Nanobody recognition of a Prunus phloem protein

The target is Protein PHLOEM PROTEIN 2-LIKE A1-like, from Prunus.

Target sequence: MTDSAKGEFQEFKKVKVWVEKKSRCMTLYARWLDVTWGFPPYWVWNCYKEMSEDNVEVVKLMSVCWVNVRGQFKMSELSAGVVYEIAYKVKLTNGAFGWELPVTVKIRFPDGREQKRQYSLFQKPRGEWIELSGGSFEVKGEENGEVWFDLCQHGGHWKKGLIIQGIIIKPAEKID

Starting nanobody, numbered sequentially along the chain: EVQLVESGGGLVQAGGSLRLSCVASGITVSTAMLAWYRQPPGNERDWVATIFGDDIAYADSVKGRFTVSRDNAKNTLYLQMNSLEPEDTATYYCWDPEREIWGQGTLVTVSS

The predicted pose of the binder on its target:
Amino acid sequence: MTDSAKGEFQEFKKVKVWVEKKSRCMTLYARWLDVTWGFPPYWVWNCYKEMSEDNVEVVKLMSVCWVNVRGQFKMSELSAGVVYEIAYKVKLTNGAFGWELPVTVKIRFPDGREQKRQYSLFQKPRGEWIELSGGSFEVKGEENGEVWFDLCQHGGHWKKGLIIQGIIIKPAEKID
Amino acid sequence: EVQLVESGGGLVQAGGSLRLSCVASGITVSTAMLAWYRQPPGNERDWVATIFGDDIAYADSVKGRFTVSRDNAKNTLYLQMNSLEPEDTATYYCWDPEREIWGQGTLVTVSS
């Protein structure tokens, strides 16, 4: 009799891209990302109930040494003439550790240009979503090829307790 | 030297419950990352659950039915298995990923 409610408990939302009506806003959720060692017991999936909005799956770092996450998308998926901001949306668990050295976020554009920023996760609040901005860029409308946006910490020490919802790409300036 | 020893396996009817133990020596269960795996007959080992500090994660196939816990005084990791199904039949292993140490396993058979 009430077995239909059980099926929805295990339902996953696998969303690659979503776009707002007036402006191009794109989200690459965790399942779209290339997560090195991205399988149990190192990284675990199925953490959507506690972490995600709108029943979206996130990925949680139980522990690795070599943290390496890559999102990629085609420049043509964004609107021409728009300046975008791009960020990883992440959360640190209360038991997070190993983040004394900075993490790097890096954009690589189709023409080979790179844009890097470093963040100390050691000092970031636990238990709340934060954005690690890679900065902004303009879409000229003629560009082909893929953009890579990486989050990495390649130190040889174990790290624990990073949760990744995804990459958020949103306009800094609207074009109507 | 690090050792993991599983126990508590046996034959149980579908719908039943069973608690497995993994007694550790040479490591401290409260601070180690430890995992439960299972190997169904004729198949490869499948991940069941991981615990590291306060963080616990489960495979989808066991969520809501299996619970991991620890007794730090006994340096022991537990797997409480409820609502067992014939598909849960497997040899269950405790695994230390950092040290790459497996226990010897304990057999669970769920009969219909």
């Amino acid at each position: 009799m009430t077995d239909s409610a059980k099926g929805e408990f295990q339902e996953f939302k696998k969303v690659k891209v979503w776009v707002e009506k007036k402006s191009r806003c794109m989200t690459l959720y965790a399942r779209w990302l290339d997560v090195t060692w991205g399988f149990p017991p190192y990284w675990v999936w199925n953490c959507y109930k506690e972490m995600s909005e709108d029943n979206v799956e996130v990925v949680k770092l139980m522990s690795v040494c070599w943290v390496n996450v890559r999102g990629q998308f085609k420049m043509s998926e964004l609107s021409a003439g728009v300046v975008y901001e791009i960020a990883y949306k992440v959360k640190l668990t209360n038991g997070a550790f190993g983040w004394e050295l900075p993490v790097t976020v890096k954009i690589r554009f189709p023409d080979g240009r790179e844009q890097k920023r470093q963040y100390s996760l050691f000092q970031k609040p636990r238990g709340e979503w934060i954005e690690l901005s890679g900065g902004s860029f303009e879409v000229k409308g003629e560009e082909n090829g893929e953009v890579w946006f990486d989050l990495c910490q390649h130190g040889g020490h174990w790290k624990k307790g990073l949760i990744i919802q995804g990459i958020i790409i949103k306009p800094a300036e609207k074009i109507d | 030297e690090v050792q993991l020893v599983e126990s508590g396996g046996g034959l149980v009817q579908a719908g039943g419950s069973l608690r497995l133990s993994c007694v550790a020596s040479g490591i401290t269960v409260s601070t180690a990352m430890l995992a439960w795996y299972r190997q169904p007959p004729g198949n490869e080992r499948d991940w069941v659950a991981t615990i590291f500090g306060d963080d616990i994660a489960y495979a989808d196939s066991v969520k809501g039915r299996f619970t991991v816990s620890r007794d730090n005084a006994k340096n022991t990791l537990y797997l409480q298995m409820n609502s067992l199904e014939p598909e849960d039949t497997a040899t269950y292993y405790c695994w230390d990923p950092e040290r790459e140490i497996w226990g010897q396993g304990t057999l669970v058979t769920v009969s219909s």

All structures and changes in binding described here are computed predictions, not laboratory measurements.

Round 1. Changing the binder's Thr50 to Val, in CDR2, looks like an improvement in predicted binding over the starting design. Both side chains rest against the target's Pro41 and Met62, although the binder's pose shifts. Valine has threonine's branched shape with a methyl in place of the hydroxyl, which probably suits these nonpolar neighbors better. The variant becomes the reference, the best design so far and the basis for further replacements.

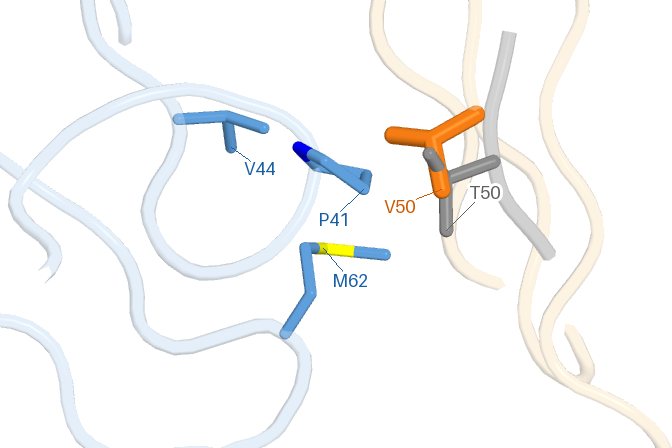
Thr50 to Val beside target Pro41, Val44 and Met62, with the old side chain gray, the new one orange and target residues blue. Here and below, any dashes link polar atoms that lie close in one sampled model; some don't hold up in repeat predictions, and the text doesn't count them.

Round 2. Pro97 to Gly in the binder's CDR3 produces looser predicted binding than the reference. Proline lies against the target's Pro41 and Tyr42, whereas glycine makes no lasting contact. The binder's Trp95 now reaches those same residues, apparently without making up for the surface and rigidity of the proline ring. Pro97 stays.

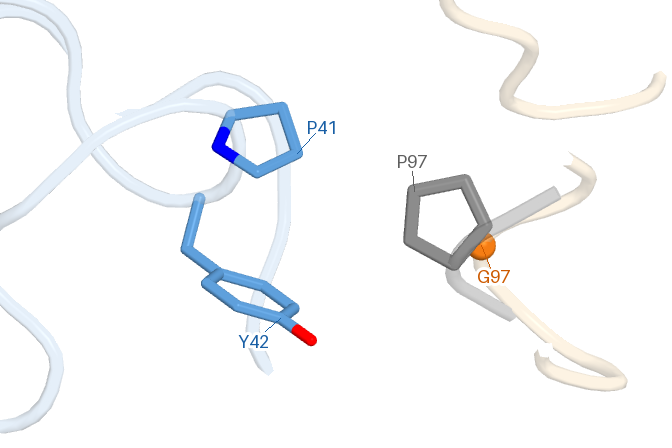
Pro97 to Gly, with target Pro41 and Tyr42.

Round 3. Versus the reference, the variant with Met33 to Phe in CDR1 and Ile56 to Thr in CDR2 is predicted to be the stronger binder. Methionine touches only the target's Ser63, while the phenyl ring also reaches Pro41, Tyr42, Met62 and Trp158. Binder position 56 has no consistent contact before or after. An aromatic ring filling this largely nonpolar patch is the likely explanation, though neither replacement is tested alone. Both are carried forward.

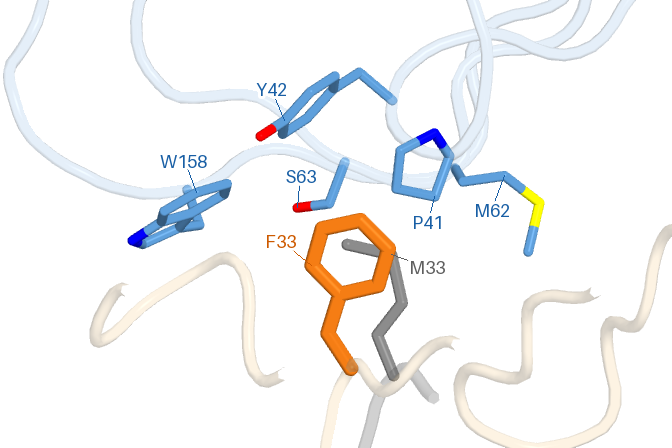
Met33 to Phe, among target Pro41, Tyr42, Met62, Ser63 and Trp158.

Round 4. Phe33 to Tyr together with Val50 to Thr is computed to be strongly unfavorable for binding. The reference side chains share the target's Pro41 and Met62, but the variant cannot be placed reliably on the target. Each replacement brings a hydroxyl to this nonpolar region, where shedding water may be costly. The pair is discarded.

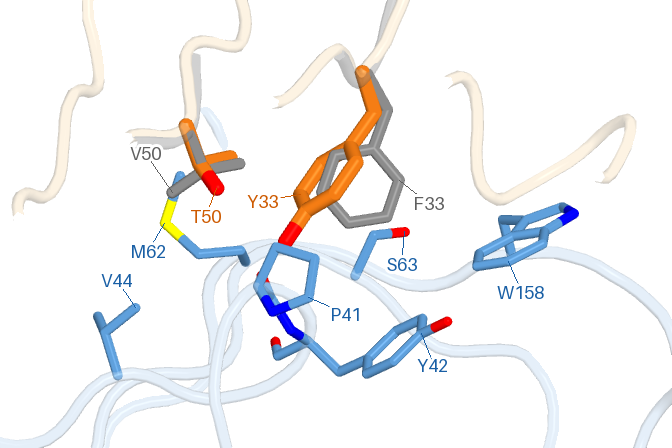
Phe33 to Tyr and Val50 to Thr, laid onto the reference pose near target Pro41, Tyr42, Met62 and Trp158.

Round 5. With Val50 to Thr installed alone, the nanobody is expected to be an inferior binder. Threonine still meets the target's Pro41 and Met62, and the binder's Asp55 gains packing against target Lys160, yet valine is again preferred, probably for being nonpolar. The loss is smaller than in round 4, suggesting that Tyr33 adds a penalty there. Val50 is retained.

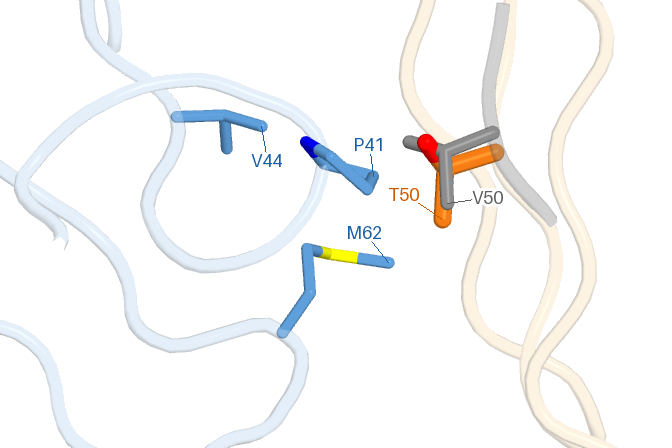
Val50 to Thr, with target Pro41, Val44 and Met62.

Round 6. The Val50 to Asn mutant looks like a long step backward in the prediction. Valine's fit against the target's Pro41 and Met62 gives way to a complex too uncertain to interpret. An amide needs hydrogen-bond partners that these side chains are poorly equipped to supply, which may explain the result. The reference stands.

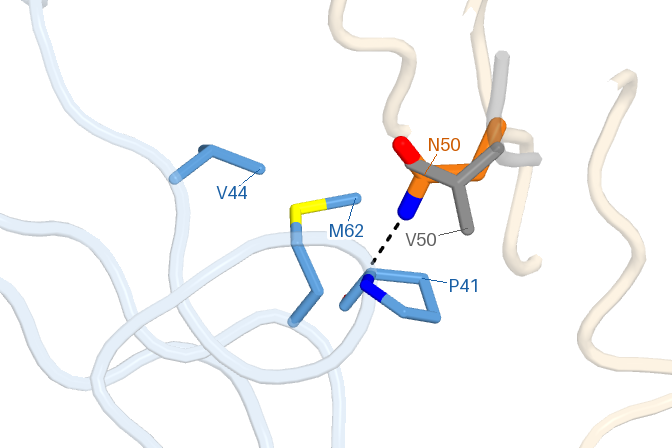
Val50 to Asn, with target Pro41, Val44 and Met62.

Round 7. Phe33 to Pro, combined with Trp95 to Met in CDR3, produces much looser predicted binding than the reference. No dependable binding arrangement emerges. In the reference, the binder's Trp95 has no persistent target contact, while its Phe33 spans a broad patch including target Tyr42 and Trp158. Losing the phenyl ring is a plausible cause, but either replacement could also disturb the nanobody's own structure. Neither is kept.

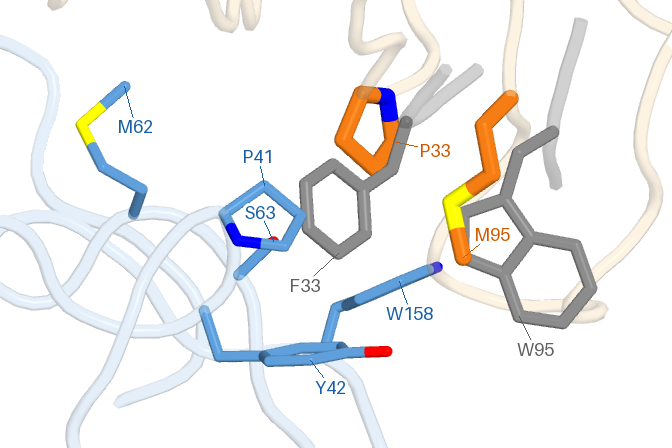
Phe33 to Pro and Trp95 to Met, with target Pro41, Tyr42, Met62, Ser63 and Trp158.

Round 8. Against the reference, the Pro97 to Glu variant is modelled as by far the weaker binder. Proline leans on the target's Tyr42 in the reference, whereas the variant has no trustworthy placement. A flexible, charged chain is presumably a poor substitute for a compact ring beside an aromatic residue. Proline remains.

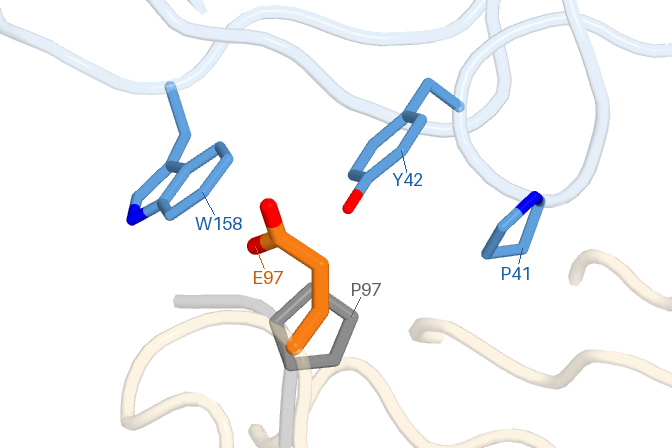
Pro97 to Glu, with target Pro41, Tyr42 and Trp158.

Round 9. For Val50 to Glu with Asp55 to Ser, both in CDR2, the predicted effect is highly unfavorable. The variant's position on the target is unresolved, so the explanation rests on the old contacts. Glutamate would put a charge beside the target's Pro41 and Met62, while serine would give up aspartate's salt bridges to target Lys60 and Lys160. These costs cannot be separated, and both replacements are dropped.

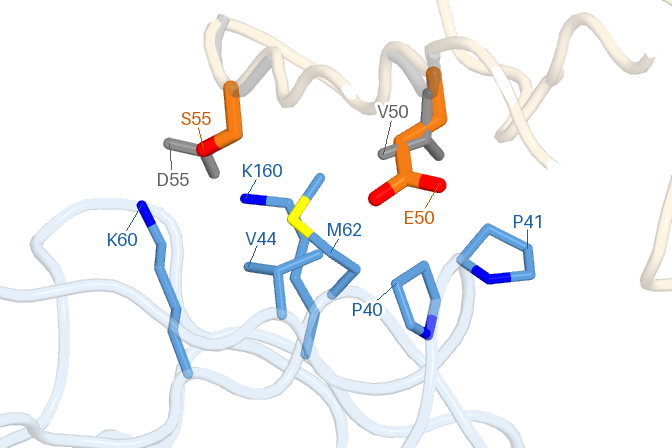
Val50 to Glu and Asp55 to Ser, laid onto the reference pose near target Pro41, Lys60, Met62 and Lys160.

Round 10. With Val50 to Asp and, in CDR3, Glu98 to Asp, the nanobody is expected to be a greatly inferior binder. Again it finds no convincing orientation. Shortening binder residue 98 might weaken its contact with target Trp158. A carboxylate beside target Pro41 and Met62 is the likelier problem, given the other polar residues tried at position 50, though this pairing cannot establish that. The reference is unchanged.

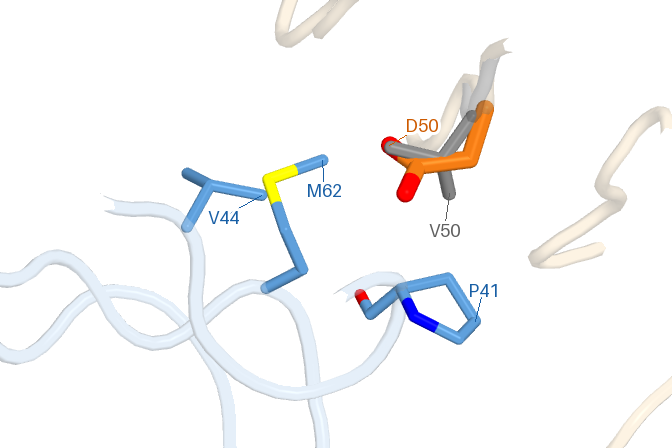
Val50 to Asp, laid onto the reference pose near target Pro41, Val44 and Met62.

Round 11. The Phe52 to Val mutant, altered in CDR2, looks like a step forward in predicted binding. Phenylalanine touches the target's Met62, Ser63, Phe97 and Lys160, of which valine keeps only Met62 and Lys160. The binder's Phe33 and Asp55 also lose touch with target Met62, and Asp55 loses its salt bridge to target Lys160. These losses do not explain the gain, although a smaller side chain might relieve crowding. The variant becomes the reference.

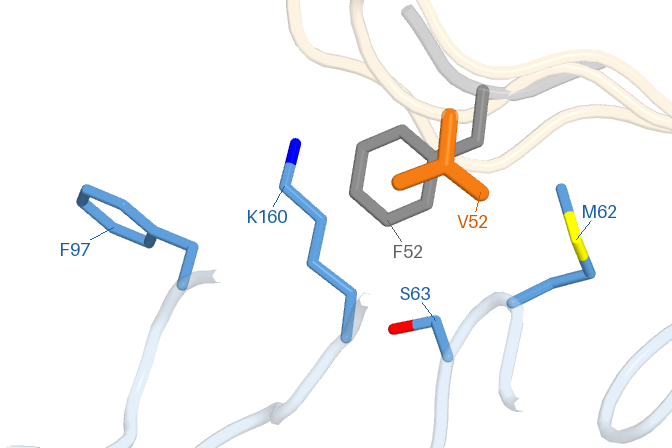
Phe52 to Val, with target Met62, Ser63, Phe97 and Lys160.

Round 12. Glu98 to Leu in the binder, compared with this new reference, produces much looser modelled binding. Leucine lies against the target's Trp158, as glutamate does. Elsewhere, the binder's Asp55 switches its salt bridge from target Lys60 to Lys160, and binder Val52 gains a backbone hydrogen bond to the latter lysine. The contacts offer no clear cause for so large a loss; perhaps position 98 is partly exposed to water and prefers a polar group. Glu98 stays.

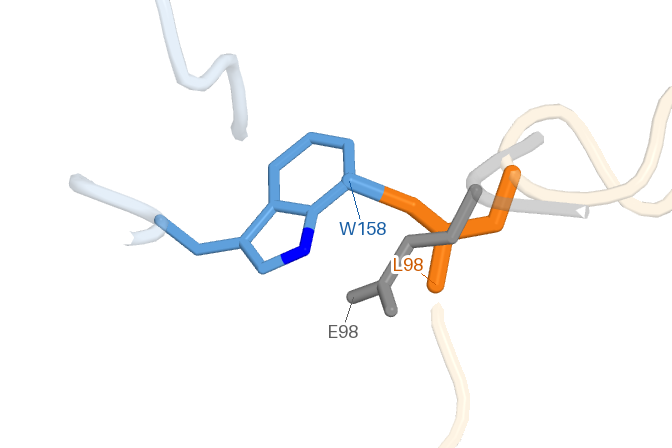
Glu98 to Leu, beside target Trp158.

Round 13. Versus the reference, the Pro97 to Ile variant is predicted to be much the weaker binder. Isoleucine preserves proline's contacts with the target's Pro41 and Tyr42, but the binder's Phe33 loses its hold on both. The bulkier, branched side chain may keep the phenyl ring from settling there, so that a locally acceptable replacement harms a neighbor. It is not adopted.

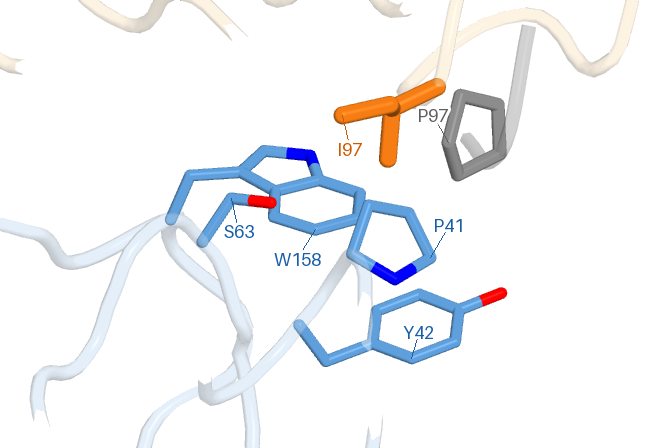
Pro97 to Ile, with target Pro41, Tyr42, Ser63 and Trp158.

Round 14. Phe33 to Gly paired with Glu98 to Tyr is computed to be very unfavorable. No credible complex is obtained. Glycine removes the ring that covers the target's Pro41, Tyr42, Ser63 and Trp158, and tyrosine adds bulk near that same tryptophan. Either could be responsible, and neither is carried forward.

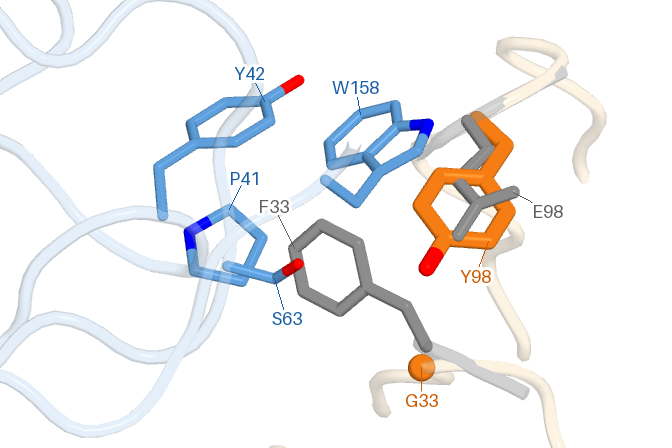
Phe33 to Gly and Glu98 to Tyr, laid onto the reference pose near target Pro41, Tyr42, Ser63 and Trp158.

Round 15. With Phe33 to Ile installed, the nanobody is expected to be a far poorer binder. Isoleucine only grazes the target's Pro41 and Ser63 and no longer reaches Tyr42 or Trp158. The binder's framework Trp47 also loses contact with target Pro41, and a new hydrogen bond from binder Glu98 to target Trp158 does not compensate. Hydrophobicity alone seems insufficient at position 33, where the reach and flat face of the ring probably matter. Phe33 is retained.

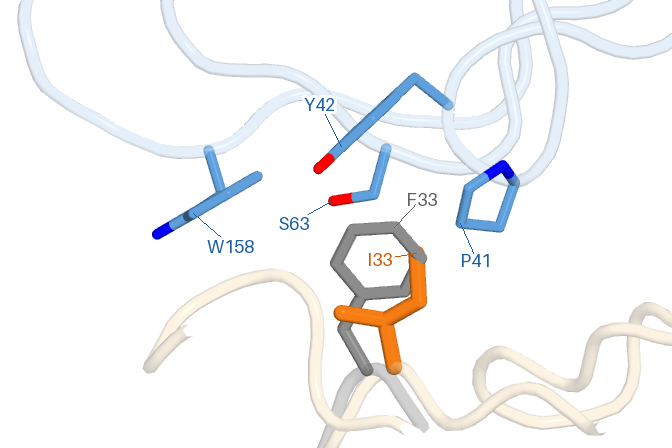
Phe33 to Ile, with target Pro41, Tyr42, Ser63 and Trp158.

Round 16. The Glu98 to Ser mutant looks like a wash in predicted binding. Serine still touches the target's Trp158. Binder Val52 gains a backbone hydrogen bond to target Lys160, while binder Trp47 parts from target Pro41 and binder Asp55 loses its salt bridge to target Lys60. The charge at position 98 thus appears dispensable, and loss of that same bridge is unlikely to explain round 12 by itself. The reference keeps Glu98.

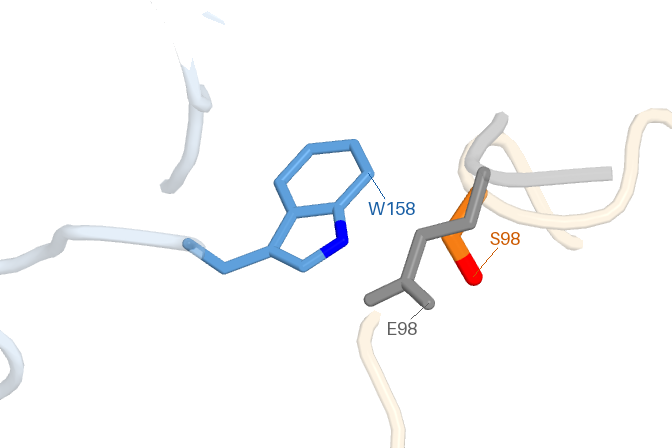
Glu98 to Ser, beside target Trp158.

The best design overall comes from round 11 and carries Met33 to Phe, Thr50 to Val, Phe52 to Val and Ile56 to Thr. It is predicted to bind far better than the starting nanobody, with moderate confidence in the modelled interface.

Final sequence: EVQLVESGGGLVQAGGSLRLSCVASGITVSTAFLAWYRQPPGNERDWVAVIVGDDTAYADSVKGRFTVSRDNAKNTLYLQMNSLEPEDTATYYCWDPEREIWGQGTLVTVSS

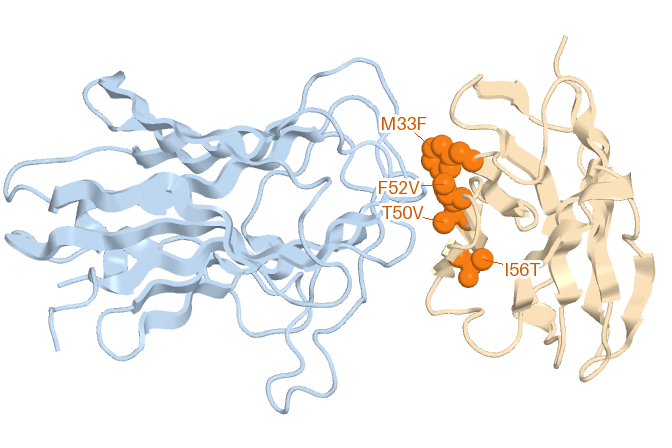
The whole final complex, with the target pale blue, the binder pale orange and side chains that differ from the start as orange spheres.

The predictions favor a binder that fits closely matched nonpolar side chains around the target's Pro41, Tyr42 and Met62. On the binder, this means a phenyl ring at position 33, which also reaches target Ser63 and Trp158, a small nonpolar valine at 50, and a compact proline at 97. At position 52, valine is preferred to phenylalanine despite touching less of the target.

Around this core, binder Trp47 covers target Pro40, Pro41 and Val44, and binder Ala35 and Ala57 add small nonpolar contacts. Binder Asp55 pairs with target Lys60, and binder Asp60 hydrogen-bonds to target Asn46. None of these supporting positions is tested alone. Binder position 98, beside target Trp158, accepts polar glutamate or serine about equally.

The predictions disfavor polar or charged side chains at binder position 50, isoleucine at 33, leucine at 98, and glycine, glutamate or isoleucine at 97. Tyrosine, proline and glycine at position 33 also look best avoided, although that evidence comes only from paired replacements.